# Mutating a nanobody against a MarR family transcriptional regulator

The nanobody covers a mixed surface on its target, a MarR family transcriptional regulator. One part is a loop with exposed backbone, an aspartate and aromatic side chains. The other is a helix that runs into a short polar loop.

Target sequence: MTIYIQRIYDDTQIEGIRILVDRVWPRGISKDKANLDYWLKDIAPTSHLRKWFNHDPQLYAAFTEKYKKELRENEQQRQAFDELKSIIKQSNQDIVLLFGSKDKDHNQAVVLQNSFY

Starting nanobody: QVQLVETGGGLVQPGGSLRLSCTASGFDIENARNNWVRQAPGKGLEWLSSIAAMGASTTYADSVKGRFTISRDNAKNTLYLQMNSLQPDDTAVYFCARGPAPGNLGRLLYWGQGTQVTVSS

In silico complex, binder last:
Amino acid sequence: MTIYIQRIYDDTQIEGIRILVDRVWPRGISKDKANLDYWLKDIAPTSHLRKWFNHDPQLYAAFTEKYKKELRENEQQRQAFDELKSIIKQSNQDIVLLFGSKDKDHNQAVVLQNSFY
Amino acid sequence: QVQLVETGGGLVQPGGSLRLSCTASGFDIENARNNWVRQAPGKGLEWLSSIAAMGASTTYADSVKGRFTISRDNAKNTLYLQMNSLQPDDTAVYFCARGPAPGNLGRLLYWGQGTQVTVSS
Repeated sequence: MTIYIQRIYDDTQIEGIRILVDRVWPRGISKDKANLDYWLKDIAPTSHLRKWFNHDPQLYAAFTEKYKKELRENEQQRQAFDELKSIIKQSNQDIVLLFGSKDKDHNQAVVLQNSFY
Repeated sequence: QVQLVETGGGLVQPGGSLRLSCTASGFDIENARNNWVRQAPGKGLEWLSSIAAMGASTTYADSVKGRFTISRDNAKNTLYLQMNSLQPDDTAVYFCARGPAPGNLGRLLYWGQGTQVTVSS
């Protein structure tokens, strides 16, 4: 079982359990074409943390630590993270964490993926 | 607390119709794939239909295509199965289930308690 991360805007869909981890629905993505198994919107960073990070790679290390703290301490985010843990623990299929950001190396999906390795 | 509750089962004559409902509490039904699955007496689990998260994309098992229709009402947090042209071999306990299917039947699914459908003269 492999945990992939993929931009939801990519033309090809990786096969597996498809989980969107953005807080807000990605602009321009058809809900019917997304073919999601889950939208775990509450797992995403808070709007405050996302605005502070502002896609700045120099802040990514700090963003990672702040986001991990949110996942432990914020009840809604913790519950969503617990659901993701359960899916991964029980799955025989590959997992695809979908995100909207153009920066495929510095985003919340990378943080979530690394939590399982 | 997270819960799925099926209703609408019962006794129906061959050729008849029945609409099953599945109401979710503790989560939004729209945020995950939802499924109908049945278990006939003495048989294993049979996946029937699913509807994707957030969308209206649906899939059906060949055994029920054209007779059964899955739908979701997000305002009522409720999943439906409209069953037409029912026959005795449709007799089963019908479950709604949250999660990926058919490839994960019984593993990743969160299940309701089921509702009995009996098709008999």

All structures and outcomes here come from computation, not experiment. Residues are numbered sequentially along each chain, not by an antibody scheme.

At the start, the binder's first two binding loops, CDR1 and CDR2, form backbone hydrogen bonds with target L36, D37 and W39. CDR3 reaches across target I17 and Y38 to the stretch from E83 to Q93. Each trial mutates the reference, meaning the best design so far, and is compared with it.

## Trial 1: N to P at position 31, R to K at 33, R to A at 107

Together, these mutations lower predicted affinity. Binder P31 keeps the backbone bond to target W39, but K33 lacks the arginine's salt bridge to target D37 and hydrogen bond to N35. Binder A53 also loses its backbone bond to target L36. A loosened hold on this loop may be responsible, though no single mutation can be blamed.

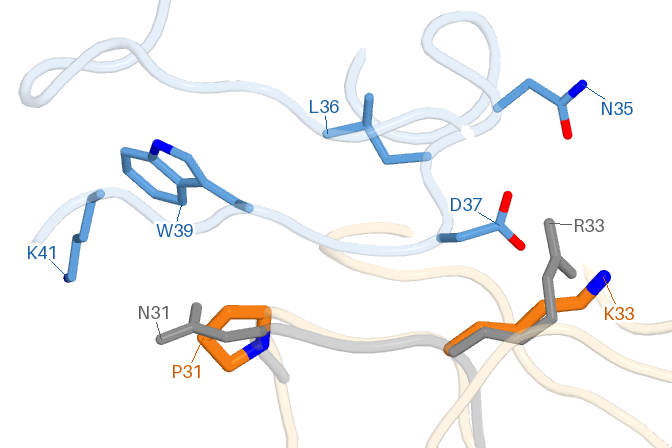
R to K at position 33 and N to P at 31 near target N35, D37 and W39, with old side chains gray, new ones orange and target residues blue. Each close-up shows one of several predicted models, with close polar atoms joined by dashes; the text follows the consensus of the predictions, so the two can differ.

## Trial 2: R to D at position 107

Aspartate here is predicted to boost binding. The CDR3 arginine only grazes target Q90 and N92, whereas the aspartate hydrogen-bonds to the N92 backbone and the N92 and Q93 side chains. A short hydrogen-bond acceptor seems to suit this donor-rich loop. The design becomes the reference.

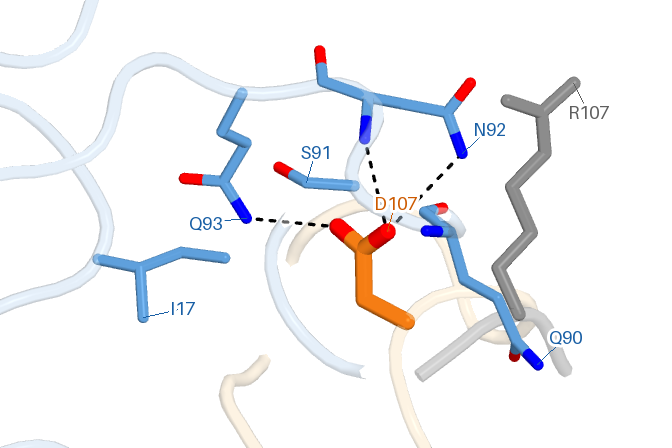
R to D at position 107, beside target Q90, S91, N92 and Q93.

## Trial 3: A to R at position 52

Predicted affinity is lower with this arginine. Unlike the CDR2 alanine, it packs against target N35 and hydrogen-bonds to it. However, binder R33 loses its own bond to that asparagine and its packing against target D37, so the new contact may come at a neighbour's expense.

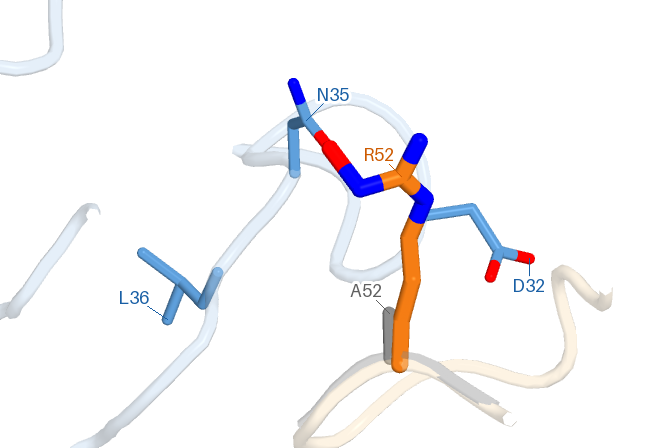
A to R at position 52, with target D32, N35 and L36.

## Trial 4: N to D at position 31

The aspartate leaves predicted affinity about the same. The backbone bond to target W39 persists, and a salt bridge to target K41 appears. Surface charge pairs often barely repay the cost of shedding water, which may apply here. The reference keeps its asparagine.

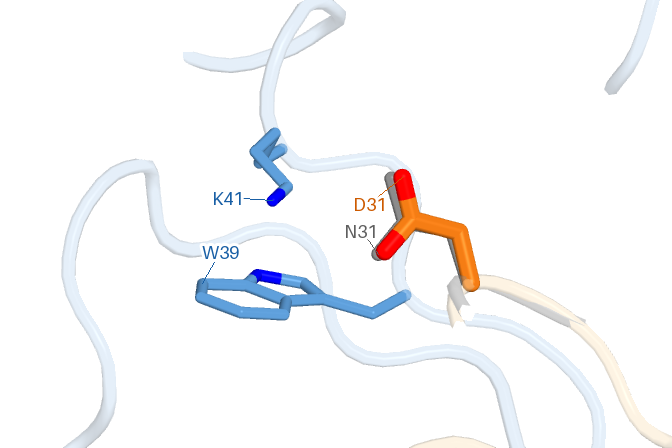
N to D at position 31, near target W39 and K41.

## Trial 5: D to G at position 107

Glycine is predicted to diminish binding. With the side chain go the hydrogen bonds to target N92 and Q93, and other CDR3 residues lose packing against target D37, Y38 and N92. This suggests that a side chain engaged here helps seat the whole loop.

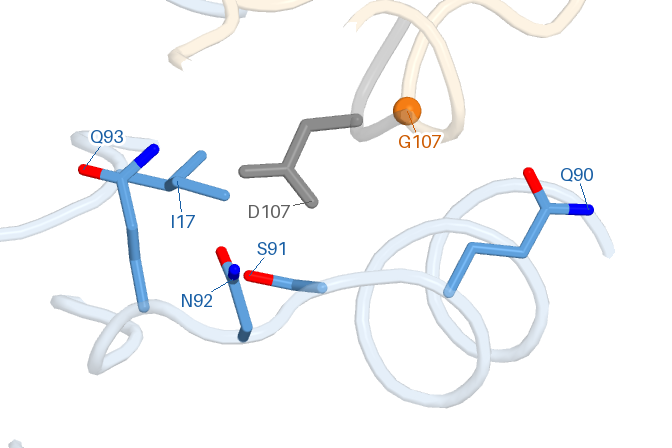
D to G at position 107, facing target Q90 through Q93.

## Trial 6: G to L at position 99

With leucine, predicted affinity is much lower. Neither residue makes much contact with target Y38, but binder R98 and P100 both lose their packing against that ring. Glycine permits backbone shapes that other residues resist, so the leucine probably distorts CDR3.

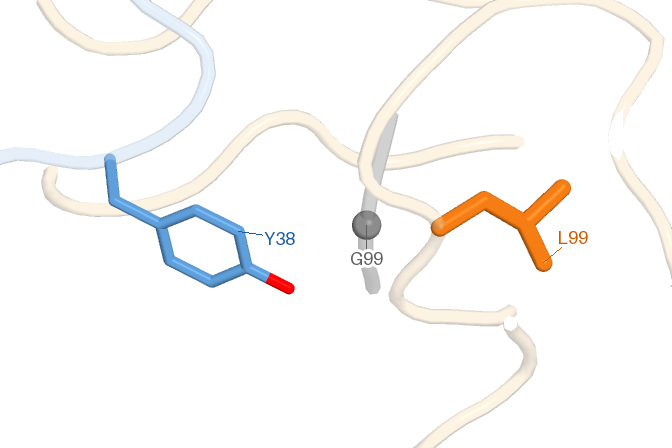
G to L at position 99, next to target Y38.

## Trial 7: A to Y at position 52, M to F at 54, R to N at 98

This combination is predicted to diminish binding sharply. Binder Y52 gains packing against target N35 and L36, and F54 keeps the methionine's partners, target W25, K31 and W39. Binder N98, however, gives up the salt bridge to target E83 and the packing against Y38. That loss is a plausible cause, although it is not tested alone.

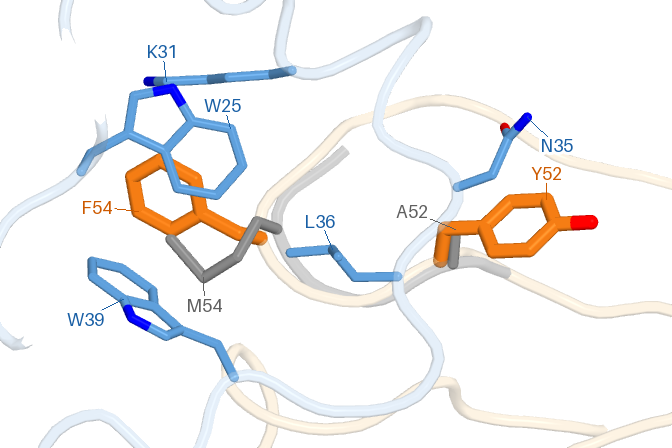
M to F at position 54 and A to Y at 52, among target W25, K31, N35, L36 and W39.

## Trial 8: A to S at position 56

Serine makes no appreciable difference to predicted affinity. This CDR2 position already bonds to target D32 through its backbone, and the hydroxyl adds a second hydrogen bond. It may merely replace one with water, and the mutation is not carried forward.

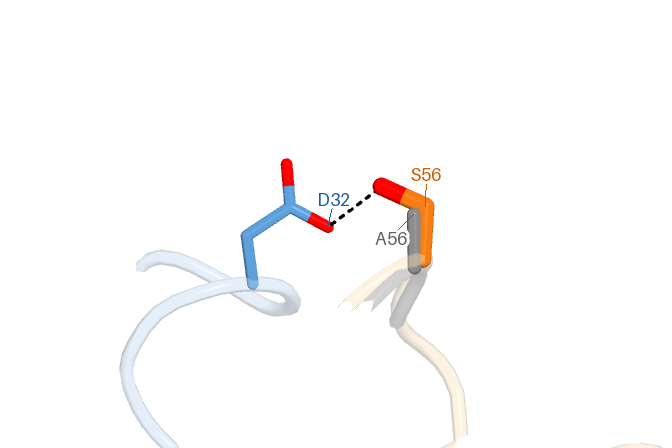
A to S at position 56, beside target D32.

## Trial 9: A to P at position 101

The proline variant has lower predicted affinity. Both residues only brush target D37, and the contacts do not explain the result. Proline's restricted backbone might fit this part of CDR3 poorly.

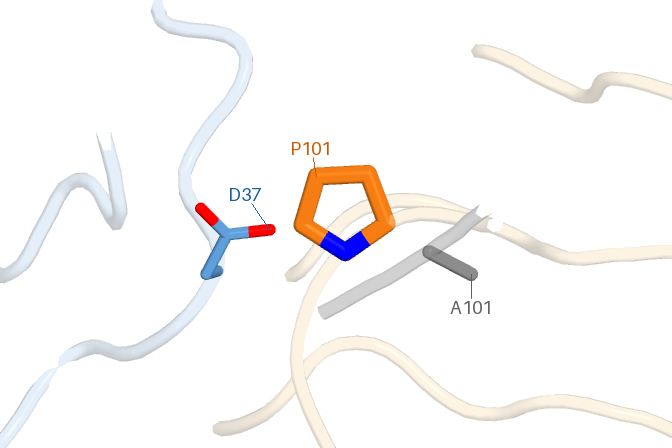
A to P at position 101, near target D37.

## Trial 10: G to Q at position 55

Glutamine lowers predicted affinity. Like the CDR2 glycine, it scarcely meets target K31 and D32, and the only new contact is elsewhere, between the backbone of binder G106 and target Q90. With no lost contact to point to, a backbone preference for glycine is one possibility.

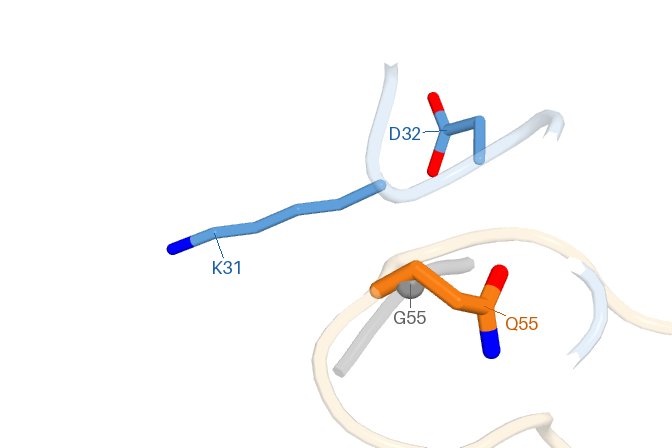
G to Q at position 55, with target K31 and D32.

## Trial 11: G to R at position 55

Arginine is also predicted to diminish binding. It rests against target K31 and D32 and forms a salt bridge with the latter, but binder A56 loses its backbone bond to that aspartate. Since both replacements fare worse, CDR2 may depend on glycine's small size or flexibility.

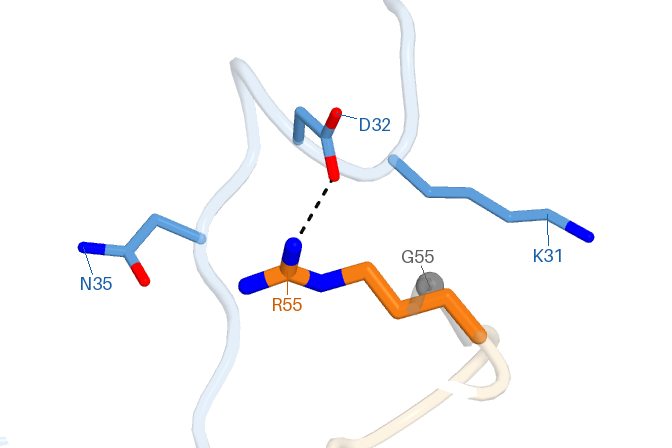
G to R at position 55, with target K31, D32 and N35.

## Trial 12: A to S at position 56, S to T at 57, D to T at 107

Predicted affinity is far lower for this trio. Binder S56 again adds a bond to target D32, while T57 remains peripheral. Binder T107 makes none of the aspartate's bonds to target N92 and Q93, and CDR3 loses the same packing as in trial 5. Position 107 is thus a likely contributor, though the others may share the cost.

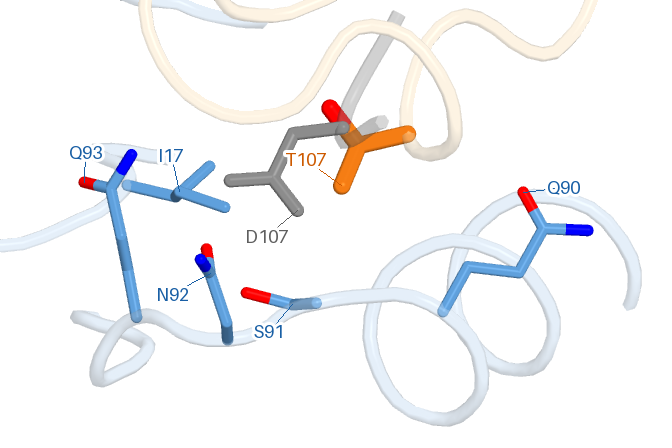
D to T at position 107, near target I17 and Q90 through Q93.

## Trial 13: R to L at position 33

Leucine alone is predicted to diminish binding greatly. The backbone bond to target D37 survives, but the salt bridge and packing there vanish, as does the bond to target N35. Binder A53 and A56 also lose their backbone bonds to the target. The arginine appears both to complement the aspartate and to help hold CDR2 in place.

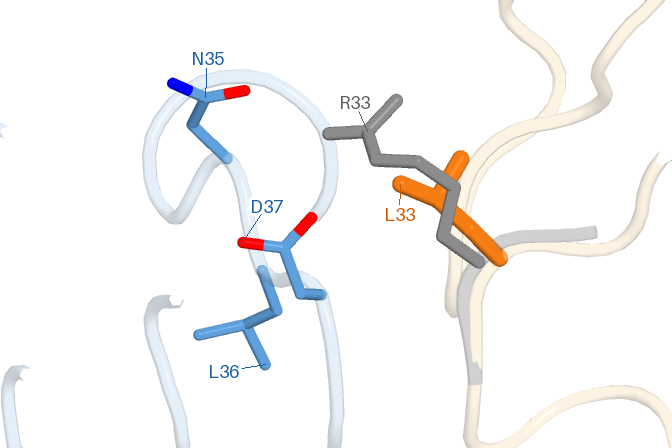
R to L at position 33, alongside target N35, L36 and D37.

## Trial 14: N to W at position 31

Predicted affinity is essentially unchanged with tryptophan, so the reference stands. The ring lies against target K41, and the backbone bond to target W39 remains. Asparagine, aspartate and tryptophan perform alike, suggesting that this position works mainly through its backbone.

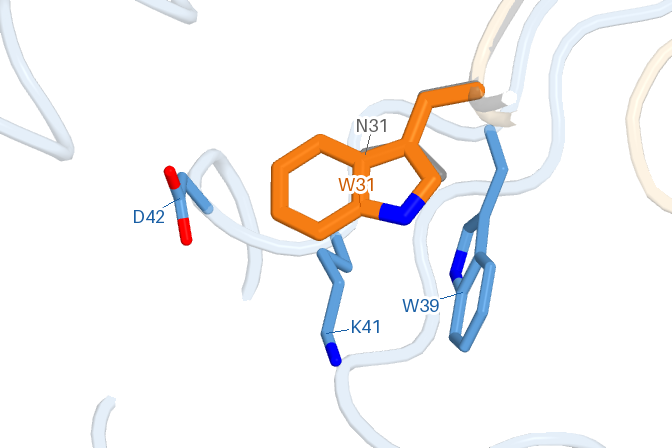
N to W at position 31, near target W39, K41 and D42.

## Trial 15: M to D at position 54, N to V at 104, L to N at 109

These mutations give much lower predicted affinity. Binder D54 gains a salt bridge to target K31 but puts a charge against target W25 and W39, where shedding water is probably costly. Binder V104 loses packing against target N92, and binder N109 loses the leucine's contacts with target S86, I87 and Q90. Any of the three could contribute.

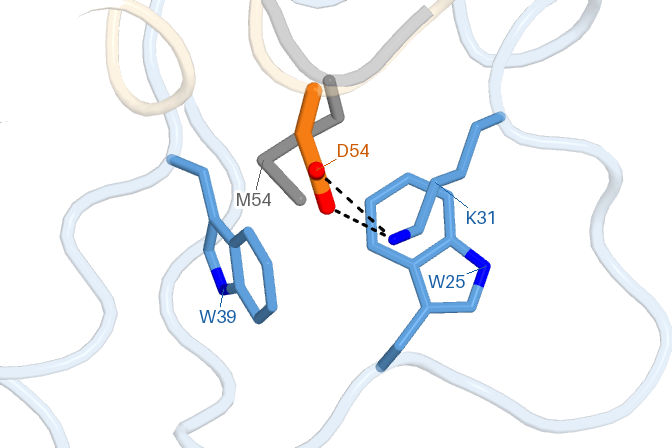
M to D at position 54, among target W25, K31 and W39.

## Trial 16: R to K at position 98

Predicted affinity is higher with lysine. Both side chains lie against target Y38 and form a salt bridge with target E83, so the contacts leave the gain unexplained. The smaller charged group may simply fit more comfortably. Binder K98 joins D107 in the new reference.

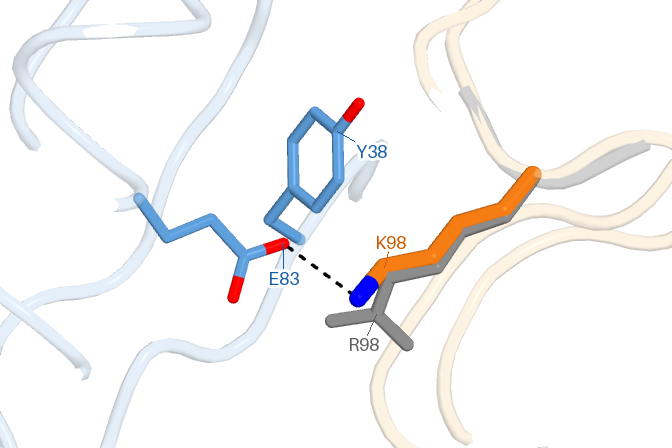
R to K at position 98, with target Y38 and E83.

## Trial 17: R to S at position 33, S to G at 57, D to P at 107

The three together are predicted to diminish binding severely. Binder S33 hydrogen-bonds to target D37 but cannot form a salt bridge. Binder G57 loses a backbone bond to target D32, and binder P107 gives up the bonds to target N92 and Q93. All three binding loops lose polar contacts, and their shares cannot be separated.

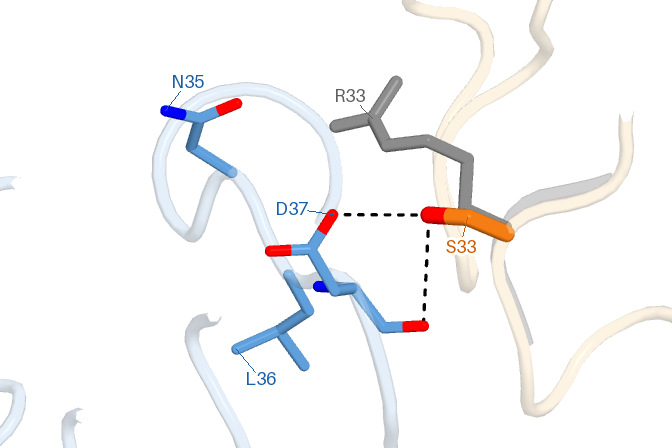
R to S at position 33, alongside target N35, L36 and D37.

## Trial 18: A to R at position 52

On the updated reference, this arginine again lowers predicted affinity. As in trial 3, it gains a hydrogen bond to target N35 while binder R33 loses one. Binder D107 also drops a bond to target N92. In this setting, the two arginines seem to compete for a partner.

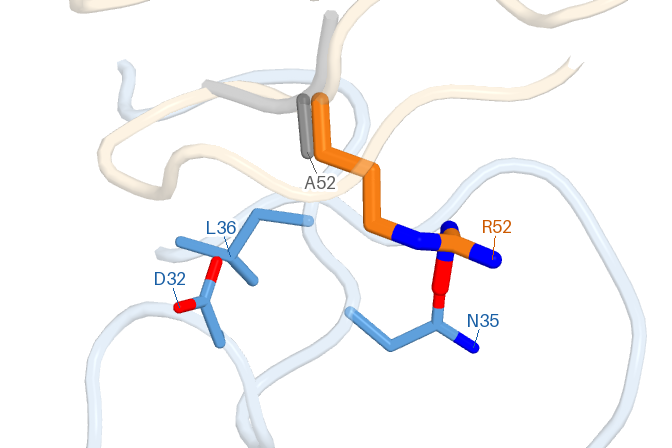
A to R at position 52, near target D32, N35 and L36.

## Trial 19: A to F at position 32, A to R at 52, D to L at 107

This set is predicted to boost binding, and it becomes the reference. In CDR1, F32 keeps the alanine's contact with target Y38 and also reaches L40. Binder L107 trades hydrogen bonds with target N92 and Q93 for packing against I87, Q90 and S91.

Binder R33 again loses its bond to target N35, but binder R52 now bonds to that residue's backbone and forms a salt bridge with target D37. The arginine may be better placed here, or the added nonpolar packing may outweigh its cost. The gain belongs to the combination.

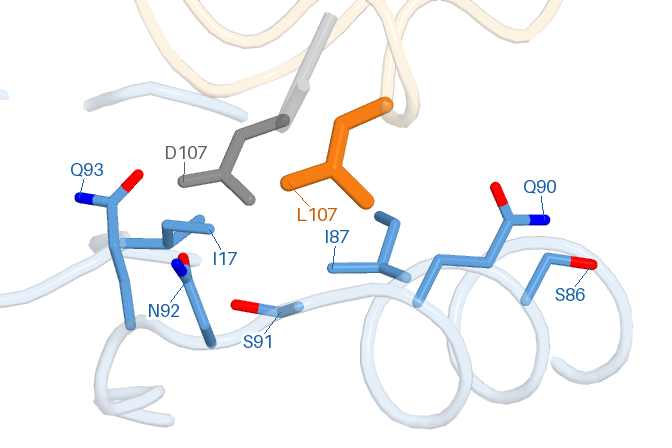
D to L at position 107, with target I17, I87, Q90, S91 and their neighbours.

## The resulting design

The best design comes from trial 19, and its predicted affinity is much higher than the starting nanobody's, with a confidently modelled interface. It carries A to F at position 32, A to R at 52, R to K at 98 and R to L at 107, the last by way of aspartate.

Final nanobody: QVQLVETGGGLVQPGGSLRLSCTASGFDIENFRNNWVRQAPGKGLEWLSSIRAMGASTTYADSVKGRFTISRDNAKNTLYLQMNSLQPDDTAVYFCAKGPAPGNLGLLLYWGQGTQVTVSS

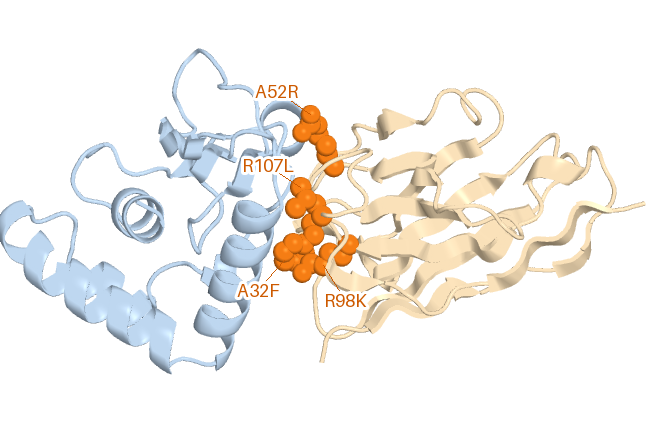
The whole final complex, with the target pale blue, the binder pale orange and side chains that differ from the start as orange spheres.

## What this target wants from a binder

Along the target loop from N35 to W39, the predictions favor backbone pairing through binder positions 31, 33 and 53, supported by arginine at 33 facing target D37. Position 31 tolerates quite different side chains. The best design keeps methionine at 54 against target W25 and W39, although that position is never varied alone.

In CDR3, the predictions favor a positive side chain at 98 facing target E83, with lysine ahead of arginine. Position 107 does best when it engages the target, either as aspartate bonding to N92 and Q93 or as leucine lying against I87, Q90 and S91. That leucine, phenylalanine at 32 and arginine at 52 are supported only as a set.

The predictions argue against leucine at binder position 33, bulky replacements for the glycines at 55 and 99, proline at 101, glycine at 107, and arginine at 52 on its own. An extra salt bridge or hydrogen bond to target K41 or D32 brings no predicted gain, so each new contact is best weighed against what its neighbours lose.